Q: Which surface of the target does this binder cover? The target is the disulfide bond corrector protein DsbC from Bacteroidota, or possibly one domain of it, and the binder is a minibinder of 91 residues.
Target sequence: MKSIVLLSMLCSLIWSSVDAQILKPVKWSYAAKKTSATEATIFIKATMEKGWHIYSLDTPEGGPVGTSITFTPDRSYQLTGSVQQPKPASKLEKQFGVEVKYFENTVIFQQKIKLQETQASAKGEISFMVCSDQQCLPPSMIAFNVDIK
Starting binder sequence: SEDDIVDRIIEILLRILRRLLERLRNRIDAVAERILILIVDVYAAERRGNPGDAEAIRRKRREIRRLRRRLRRMYARERQLEAQIRILEAL

Backbone model:
């Protein structure tokens, strides 16, 4: 009796769809574009909700955790140079008491690669911290895998 | 027992929802990739500055807007699935 009522309540909760209060203020997306038979560019895009920002690749220690993009070594390609970023904005951030370089709204990071094979996938990890004026979320790490077509 | 049956039903529901979430995330990734390629193409065409590219740029911008609306709906569905999974995991 009690378990049947519990199951009925479970089904109702599933159908009711609780809009979660999950703070995920950054979405990441990825693309690759071949620029020649042996060259490609990996694009890594962050999209931030209004009021949230992440930090530049060259963020010094002692303040917020800067964005870091690391590619997993693979014989199918080699990295050409370092990850490129657009010019970040600057501000004094009261939560950390330091000047920071940051991105809002959208940012696209780029990594050039040299292809060793006709079919390849670029894999790696992104480490970042996302903050608003009122709070910072804990640093996060996510994995990516981009097919190079 | 009755508790064993309920636990088994919850496990089946979790498997189904997790598969649906994975498929949705794959579709989200594909749409987001398409948007990013279009953005990169528009940026490159704007830097070249060829007057003959103006209509192609406008078409790509319209497609970006359409895909962004689609992606927002897909993110809303993803949040719903994540919430449903969390409810079941807490039981």
């Amino acid at each position: 009796m009690k378990s049947i009522v519990l199951l009925s309540m479970l089904c109702s909760l599933i159908w009711s769809s609780v809009d979660a209060q999950i703070l995920k203020p950054v979405k990441w997306s990825y693309a690759a574009k071949k620029t020649s038979a042996t060259e490609a560019t990996i694009f890594i895009k962050a999209t931030m909700e209004k009021g949230w920002h992440i930090y530049s690749l060259d963020t010094p220690e002692g303040g917020p955790v800067g964005t870091s993009i690391t590619f997993t070594p693979d014989r199918s390609y080699q990295l050409t140079g370092s990850v490129q970023q657009p010019k970040p904005a600057s501000k004094l951030e009261k939560q950390f008491g330091v000047e920071v370089k940051y991105f809002e709204n959208t940012v696209i990071f780029q990594q050039k690669i040299k292809l060793q094979e006709t079919q390849a996938s670029a894999k790696g990890e992104i480490s970042f911290m996302v903050c608003s004026d009122q709070q910072c979320l804990p640093p996060s790490m996510i994995a990516f895998n981009v097919d190079i077509k | 027992s009755e508790d064993d049956i309920v636990d088994r039903i919850i496990e089946i529901l979790l498997r189904i929802l997790r598969r649906l979430l994975e498929r949705l995330r794959n579709r989200i990734d594909a749409v987001a990739e398409r948007i990013l390629i279009l953005i990169v193409d528009v940026y490159a065409a704007e830097r070249r500055g060829n007057p003959g590219d103006a209509e192609a740029i406008r078409r790509k911008r319209r497609e970006i807007r359409r895909l962004r609306r689609r992606l927002r709906r897909m993110y809303a569905r993803e949040r719903q699935l994540e919430a449903q999974i969390r409810i079941l995991e807490a039981l």

A: It covers a patch built from three kinds of structure. One part is a helix near the start of the target, where the binder meets Ser3 and Leu13. Another is a group of strands carrying Lys27, Tyr30, Ala31, Lys33, Phe43, Lys45 and Ile108. The third is loop, with Ile22 and Lys24. So the patch mixes greasy side chains with positively charged lysines. The binder lays two long helices across it. In helix 1, Leu36 sits among Tyr30, Ala31, Phe43, Lys45 and Ile108, while Asp41 forms a salt bridge with Lys33. In helix 2, Tyr75 lies against Lys27 and Glu82 pairs with Lys24. Every contact and verdict here is a structure prediction model's reading of the interface; none is a laboratory measurement.

Q: Take a variant with S1D and D41E. Ser1 is in the binder's opening loop and Asp41 is in helix 1. Do these mutations improve predicted binding, or are they a liability?

A: They're a predicted liability, so the starting design stays the running best. Asp41 had a salt bridge with the target's Lys33, while Ser1 had no steady partner. With both changed, the model no longer settles on a dependable placement. Glu41 keeps the negative charge but is longer, and that extra length may not suit the spot. S1D came along too, so the blame can't be fixed on either.

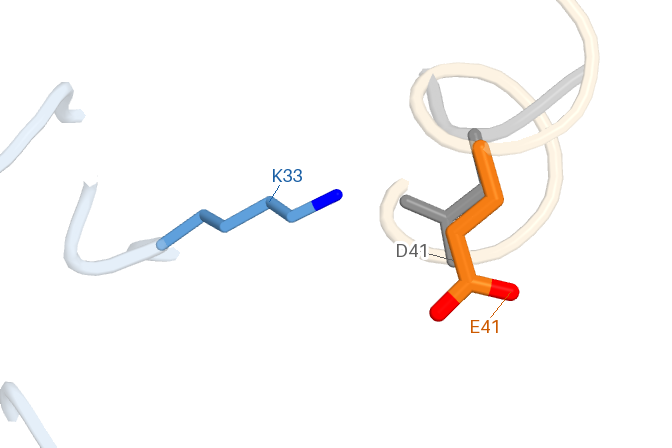
D41E in the binder near the target's Lys33, with the old side chain gray, the new one orange and the target blue, the variant laid onto the earlier design's pose. In every panel, a dashed line is a polar contact in that particular model; the description keeps to bonds found in a majority of the models.

Q: Next is Y75R on its own, in helix 2. Would you expect it to loosen this binder's hold on the target?

A: Yes, it is predicted to loosen, and the mutation is dropped. Tyr75 rested against the target's Lys27, and with Arg75 the docked arrangement becomes uncertain. Arginine and lysine are both positively charged, so repulsion is a likely reason. Since nothing else changed, the drop belongs to this mutation.

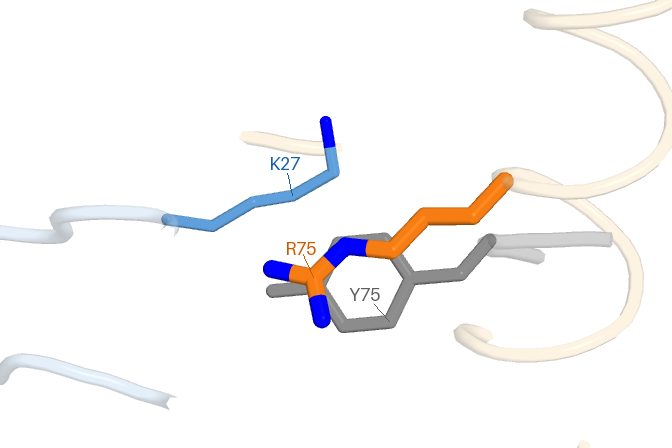
Y75R in the binder, beside the target's Lys27.

Q: What about A32T with I39D, both in helix 1? Do they improve predicted binding to the target?

A: No, they make it worse, and the running best is unchanged. Ala32 only grazed the target's Ser29, and Ile39 lightly touched Lys45 and Ile108. In the variant, neither new residue has a contact that can be trusted. Asp39 puts a charge near greasy Ile108, which may cost something, but it also sits near a lysine that could welcome it. The contacts don't settle which mutation does the harm.

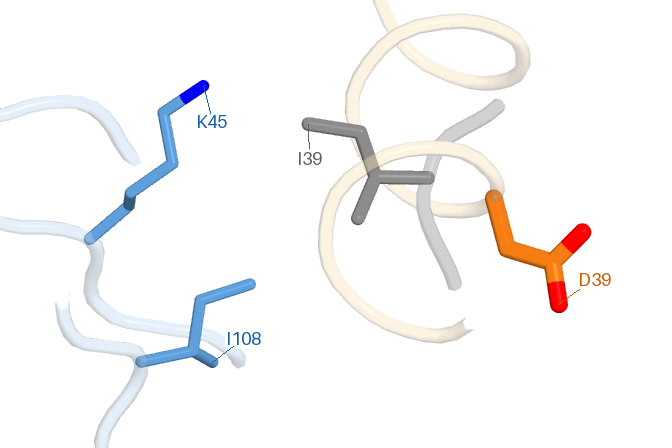
I39D in the binder, with the target's Lys45 and Ile108.

Q: Now E82F and L91F, the first in helix 2 and the second in the loop at the binder's end. Up, down, or flat: predicted binding after both?

A: Down, so neither is kept. Glu82 made a salt bridge with the target's Lys24, and Leu91 had no steady contact. Phe82 carries no charge, so it can't replace that pairing, which may be why the model loses confidence in the interface. L91F could also contribute; the two were not separated.

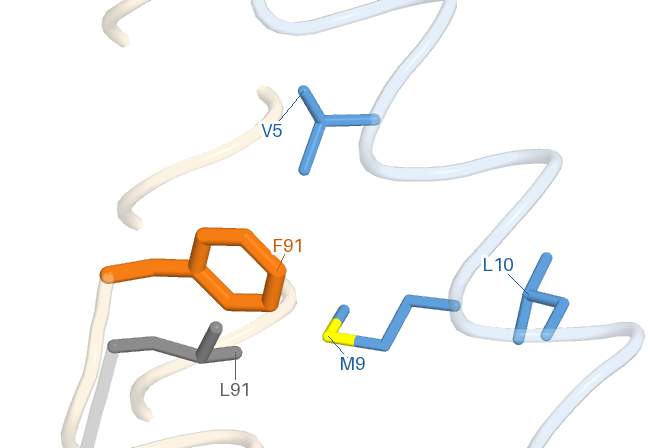
L91F in the binder, with the target's Val5, Met9 and Leu10.

Q: Consider L36V with D41K, both in helix 1. Do they improve predicted binding, or are they a liability?

A: They're a predicted liability, and the starting design remains the running best. Leu36 was nestled against the target's Tyr30, Ala31, Phe43, Lys45 and Ile108, and Asp41 paired with Lys33. Valine is smaller and may fill that greasy pocket less well, while Lys41 would set positive against positive. Either could explain the uncertain pose, and the variant doesn't say which matters more.

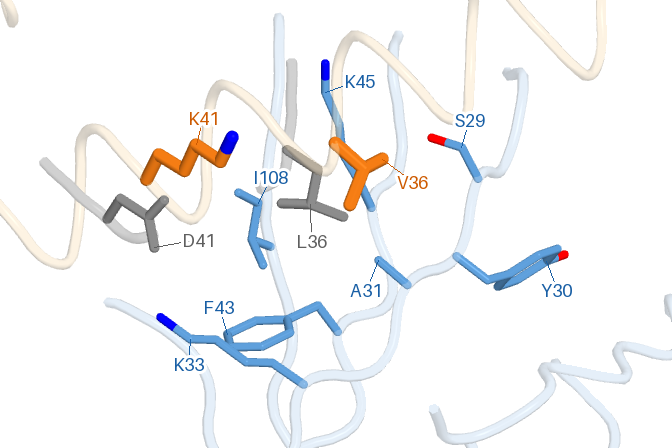
L36V and D41K in the binder, with the target's Ser29, Tyr30, Ala31, Lys33, Phe43, Lys45 and Ile108.

Q: Then there is I35V in helix 1, with Y75L and A83E in helix 2. Would you expect the three to loosen this binder's hold on the target?

A: Yes, the prediction is a looser hold, and none is carried forward. Tyr75 lay against the target's Lys27, Ile35 skimmed Lys45, and Ala83 skimmed Val18 and Ala20. The variant has no reliable placement to compare. Leu75 offers Lys27 no charge to pair with, and Glu83 brings a charge close to greasy Val18 and Ala20. Those are possible reasons, but the shares of the blame are unknown.

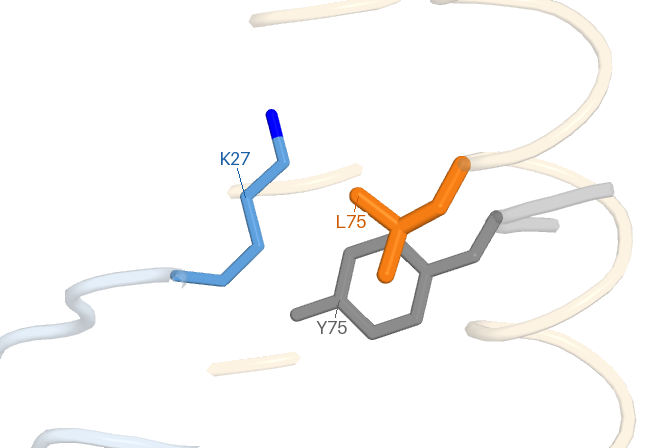
Y75L in the binder, beside the target's Lys27.

Q: How about E2D, D3E and E82Q? The first two are near the start of helix 1, the third in helix 2. Do they improve predicted binding to the target?

A: No, they make it worse, and the running best stands. Glu82 held the target's Lys24 in a salt bridge, Glu2 just reached Ser3, and Asp3 had no steady partner. Gln82 is polar but uncharged, so losing that charge pairing is a plausible cause. It fits with E82F, though that mutation had company as well.

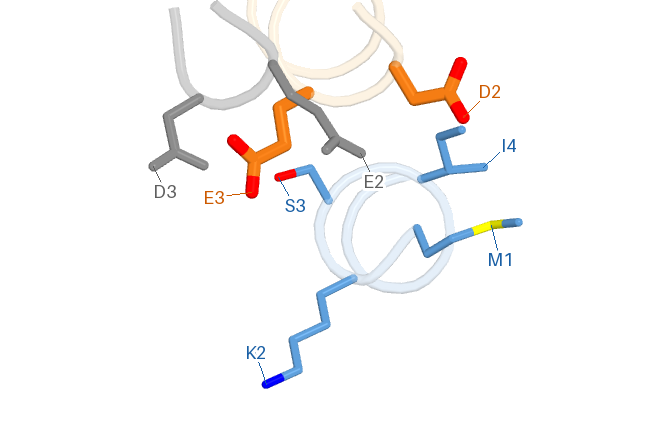
E2D and D3E in the binder near the target's Met1, Lys2, Ser3 and Ile4, the variant laid onto the earlier design's pose.

Q: Try V6I and I35Y in helix 1 together with Y75D in helix 2. Up, down, or flat: predicted binding after all three?

A: Up, and this variant becomes the running best. Ile6 now lies on the target's Lys2, where Val6 lay on Ser3. Tyr35 only skims Lys45, as Ile35 did. Asp75 still rests on Lys27 but adds a salt bridge to it, and the binder's Arg68 no longer sits near Lys45, a like charge. The new pairing at Lys27 probably helps, since Asp75 is negative where Arg75 was positive, but the three mutations arrived together and can't be credited separately.

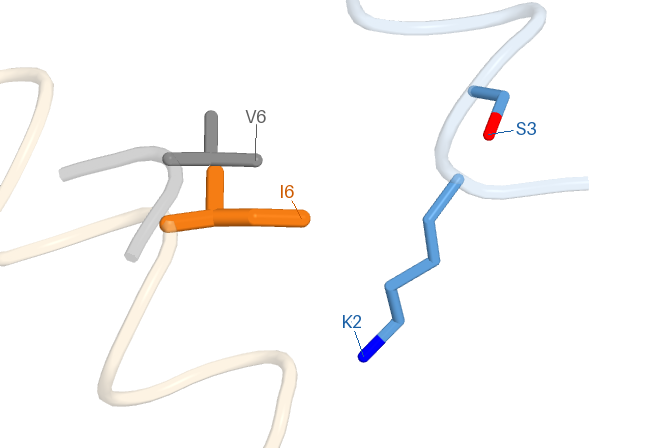
V6I in the binder, with the target's Lys2 and Ser3.

Q: From that design, E33Q is made in helix 1, with R61Q and D75R in helix 2. Do they improve predicted binding, or are they a liability?

A: They're a liability, and a large one by prediction, so the previous variant stays the running best. Glu33 lay on the target's Ala31 and paired with Lys149, and Asp75 paired with Lys27. Arg61 had no steady contact. The changes remove one negative charge and reverse another beside lysines, which likely explains much of the drop. How it divides between positions 33 and 75 is not known.

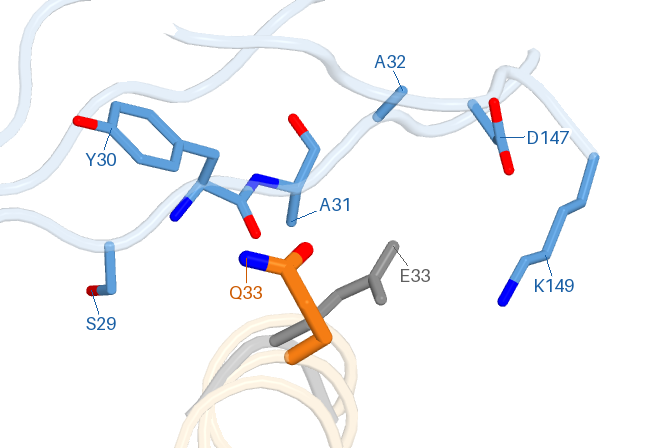
E33Q in the binder near the target's Ser29, Tyr30, Ala31, Ala32, Asp147 and Lys149, the variant laid onto the earlier design's pose.

Q: Next come L24H and Y35L, both in helix 1. Would you expect them to loosen this binder's hold on the target?

A: No, they are predicted to tighten it, and both are carried forward in a new running best. The contacts explain little of this. His24 has no steady target contact, just as Leu24 had none, and Leu35 skims Lys45 much as Tyr35 did. The one gain is elsewhere, where the binder's Gln84 now rests on the target's Met9. Neither mutation can be singled out.

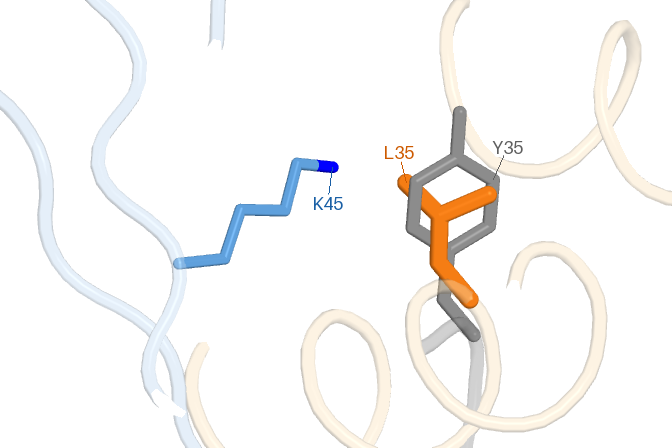
Y35L in the binder, beside the target's Lys45.

Q: Now L17V and V40L in helix 1, with Q84I in helix 2. Do they improve predicted binding to the target?

A: No, they make it far worse, and all three are dropped. Val40 sat against the target's Phe43, Gln84 against Met9, and Leu17 grazed Met9. Every replacement is greasy, yet the model can't place the variant with confidence. A change of side-chain size at a close-fitting surface may be to blame, but the contacts don't show which of the three matters.

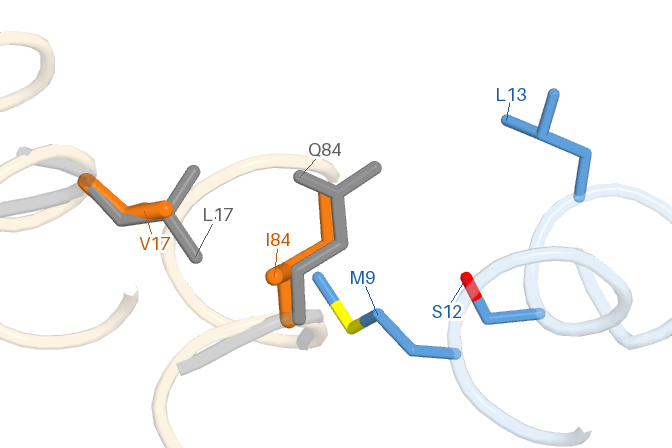
Q84I and L17V in the binder near the target's Met9, Ser12 and Leu13, the variant laid onto the earlier design's pose.

Q: Take R25E in helix 1 with D75R in helix 2. Up, down, or flat: predicted binding after the pair?

A: Down, and by a large margin, so the running best holds. Asp75 had a salt bridge with the target's Lys27, and Arg75 would again face it with a like charge, a likely cause of the loss. Arg25 sat near Lys24, also a like charge, so Glu25 looks sensible on paper. Any benefit it brings is hidden by its partner or absent.

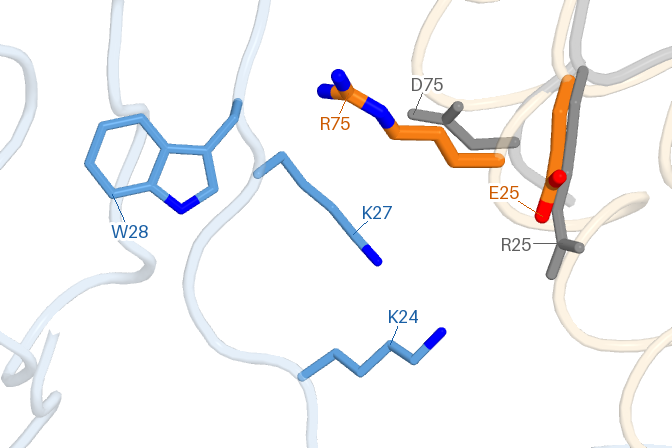
D75R and R25E in the binder, with the target's Lys24, Lys27 and Trp28.

Q: I39E is made alone, in helix 1. Does it improve predicted binding, or is it a liability?

A: It improves predicted binding, and it is carried forward in the new running best. Ile39 only brushed the target's Lys45 and Ile108, whereas Glu39 forms a salt bridge with Lys45. That opposite-charge pairing is the likely reason, and the gain belongs to this mutation alone. Asp39 ranked worse earlier, but beside A32T and in a different background. Its shorter side chain may matter, though that comparison isn't clean.

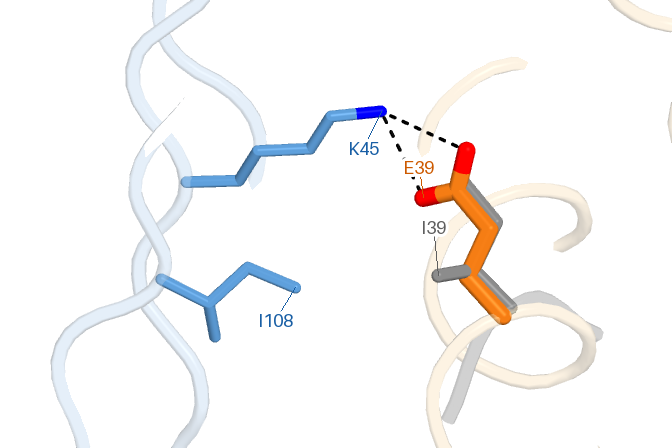
I39E in the binder, with the target's Lys45 and Ile108.

Q: What of I10M in helix 1 with L88W in helix 2? Would you expect them to loosen this binder's hold on the target?

A: No, the predicted hold is about unchanged, and the running best is kept without them. The contacts do grow: Met10 lies on the target's Val5 and Met9, where Ile10 only grazed Met9. Trp88 covers Met9 and Leu13 and hydrogen-bonds to Ser12 and to the backbone of Met9, where Leu88 simply rested on Met9. Why these additions bring no predicted gain isn't clear from the contacts.

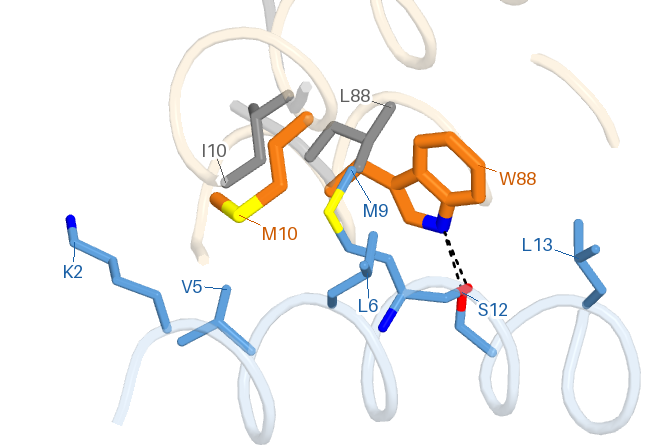
L88W and I10M in the binder, with the target's Lys2, Val5, Leu6, Met9, Ser12 and Leu13.

Q: Then L36Y in helix 1 with D75T in helix 2. Do they improve predicted binding to the target?

A: No, they make it far worse, and neither is kept. Leu36 was packed among the target's Tyr30, Ala31, Phe43, Lys45 and Ile108, and Asp75 paired with Lys27. Tyr36 is bulkier and more polar, and Thr75 has no charge to offer the lysine. Both losses may count, and the variant can't rank them.

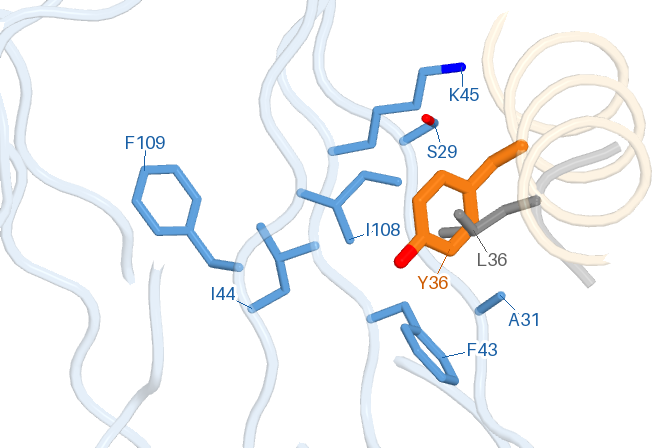
L36Y in the binder, with the target's Ser29, Ala31, Phe43, Ile44, Lys45, Ile108 and Phe109.

Q: And L36F in helix 1 with R79K in helix 2? Up, down, or flat: predicted binding after both?

A: Down, far down, so the running best is unchanged. Phe36 keeps all of Leu36's neighbors and adds the target's Ser29, while Lys79 gains a salt bridge with Glu49. But the whole pose shifts. Ile28 now meets Lys27 and Arg86 meets Asp19, while Glu33 loses Ala31 and Lys149, and Glu82 loses Lys24. The bulkier ring may push the helix out of place, though R79K could share in the shift.

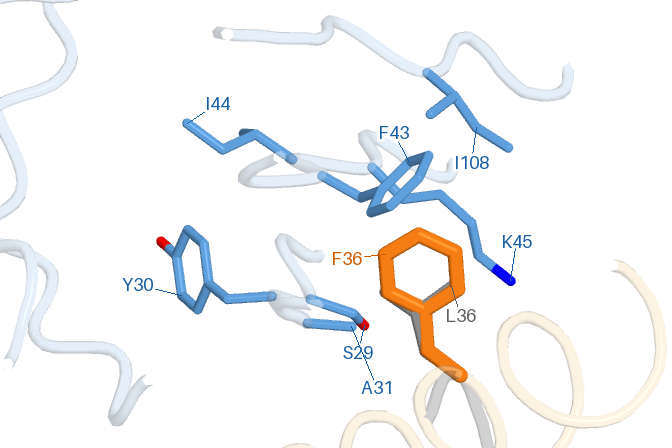
L36F in the binder near the target's Ser29, Tyr30, Ala31, Phe43, Ile44, Lys45 and Ile108, the old binder laid onto the new pose.

Q: Which design stands best after all of these variants?

A: The one reached with I39E, predicted to be far better than the start. It differs by five mutations: V6I, L24H, I35L, I39E and Y75D.
Final binder sequence: SEDDIIDRIIEILLRILRRLLERHRNRIDAVAERLLILEVDVYAAERRGNPGDAEAIRRKRREIRRLRRRLRRMDARERQLEAQIRILEAL

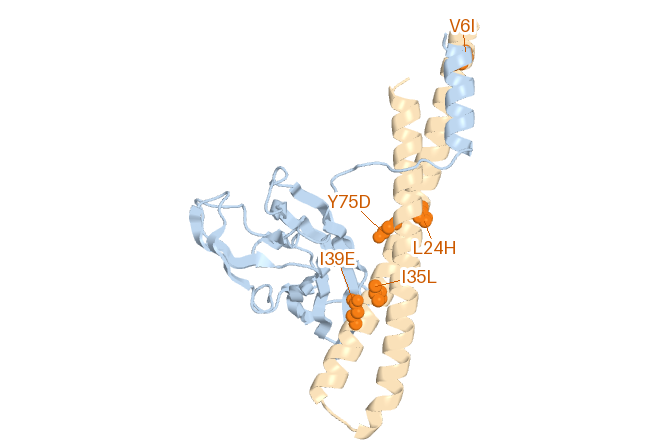
The whole final complex, with the target pale blue, the binder pale orange, and the side chains that differ from the start as orange spheres.

Q: So what does this target want from a binder?

A: The predictions favor negative charges set against its lysines, around a greasy core. In the final design, Asp7 pairs with Lys2, Glu33 with Lys149, Glu39 with Lys45, Asp41 with Lys33, Asp75 and Glu78 with Lys27, and Glu82 with Lys24. The clearest evidence comes from the mutations made alone: Glu39 helps, and arginine at 75 hurts. Every variant that neutralized or reversed a charge at 33, 41, 75 or 82 in a pairing ranks worse, though usually with other mutations present.

At the core, position 36 favors leucine. Valine, tyrosine and phenylalanine all rank worse there, each with a companion mutation. Val40 on Phe43 and Ile37 on Ala31 extend that greasy contact, and Ile6 covers Lys2 and Ser3. Near Met9, larger side chains at 10 and 88 add contacts without a predicted gain.

What to avoid is positive charge facing Lys27, and swaps at Leu36 or the acidic positions that assume a similar residue will do. Positions 24, 25 and 35 remain open questions, because their mutations were never tested apart from others.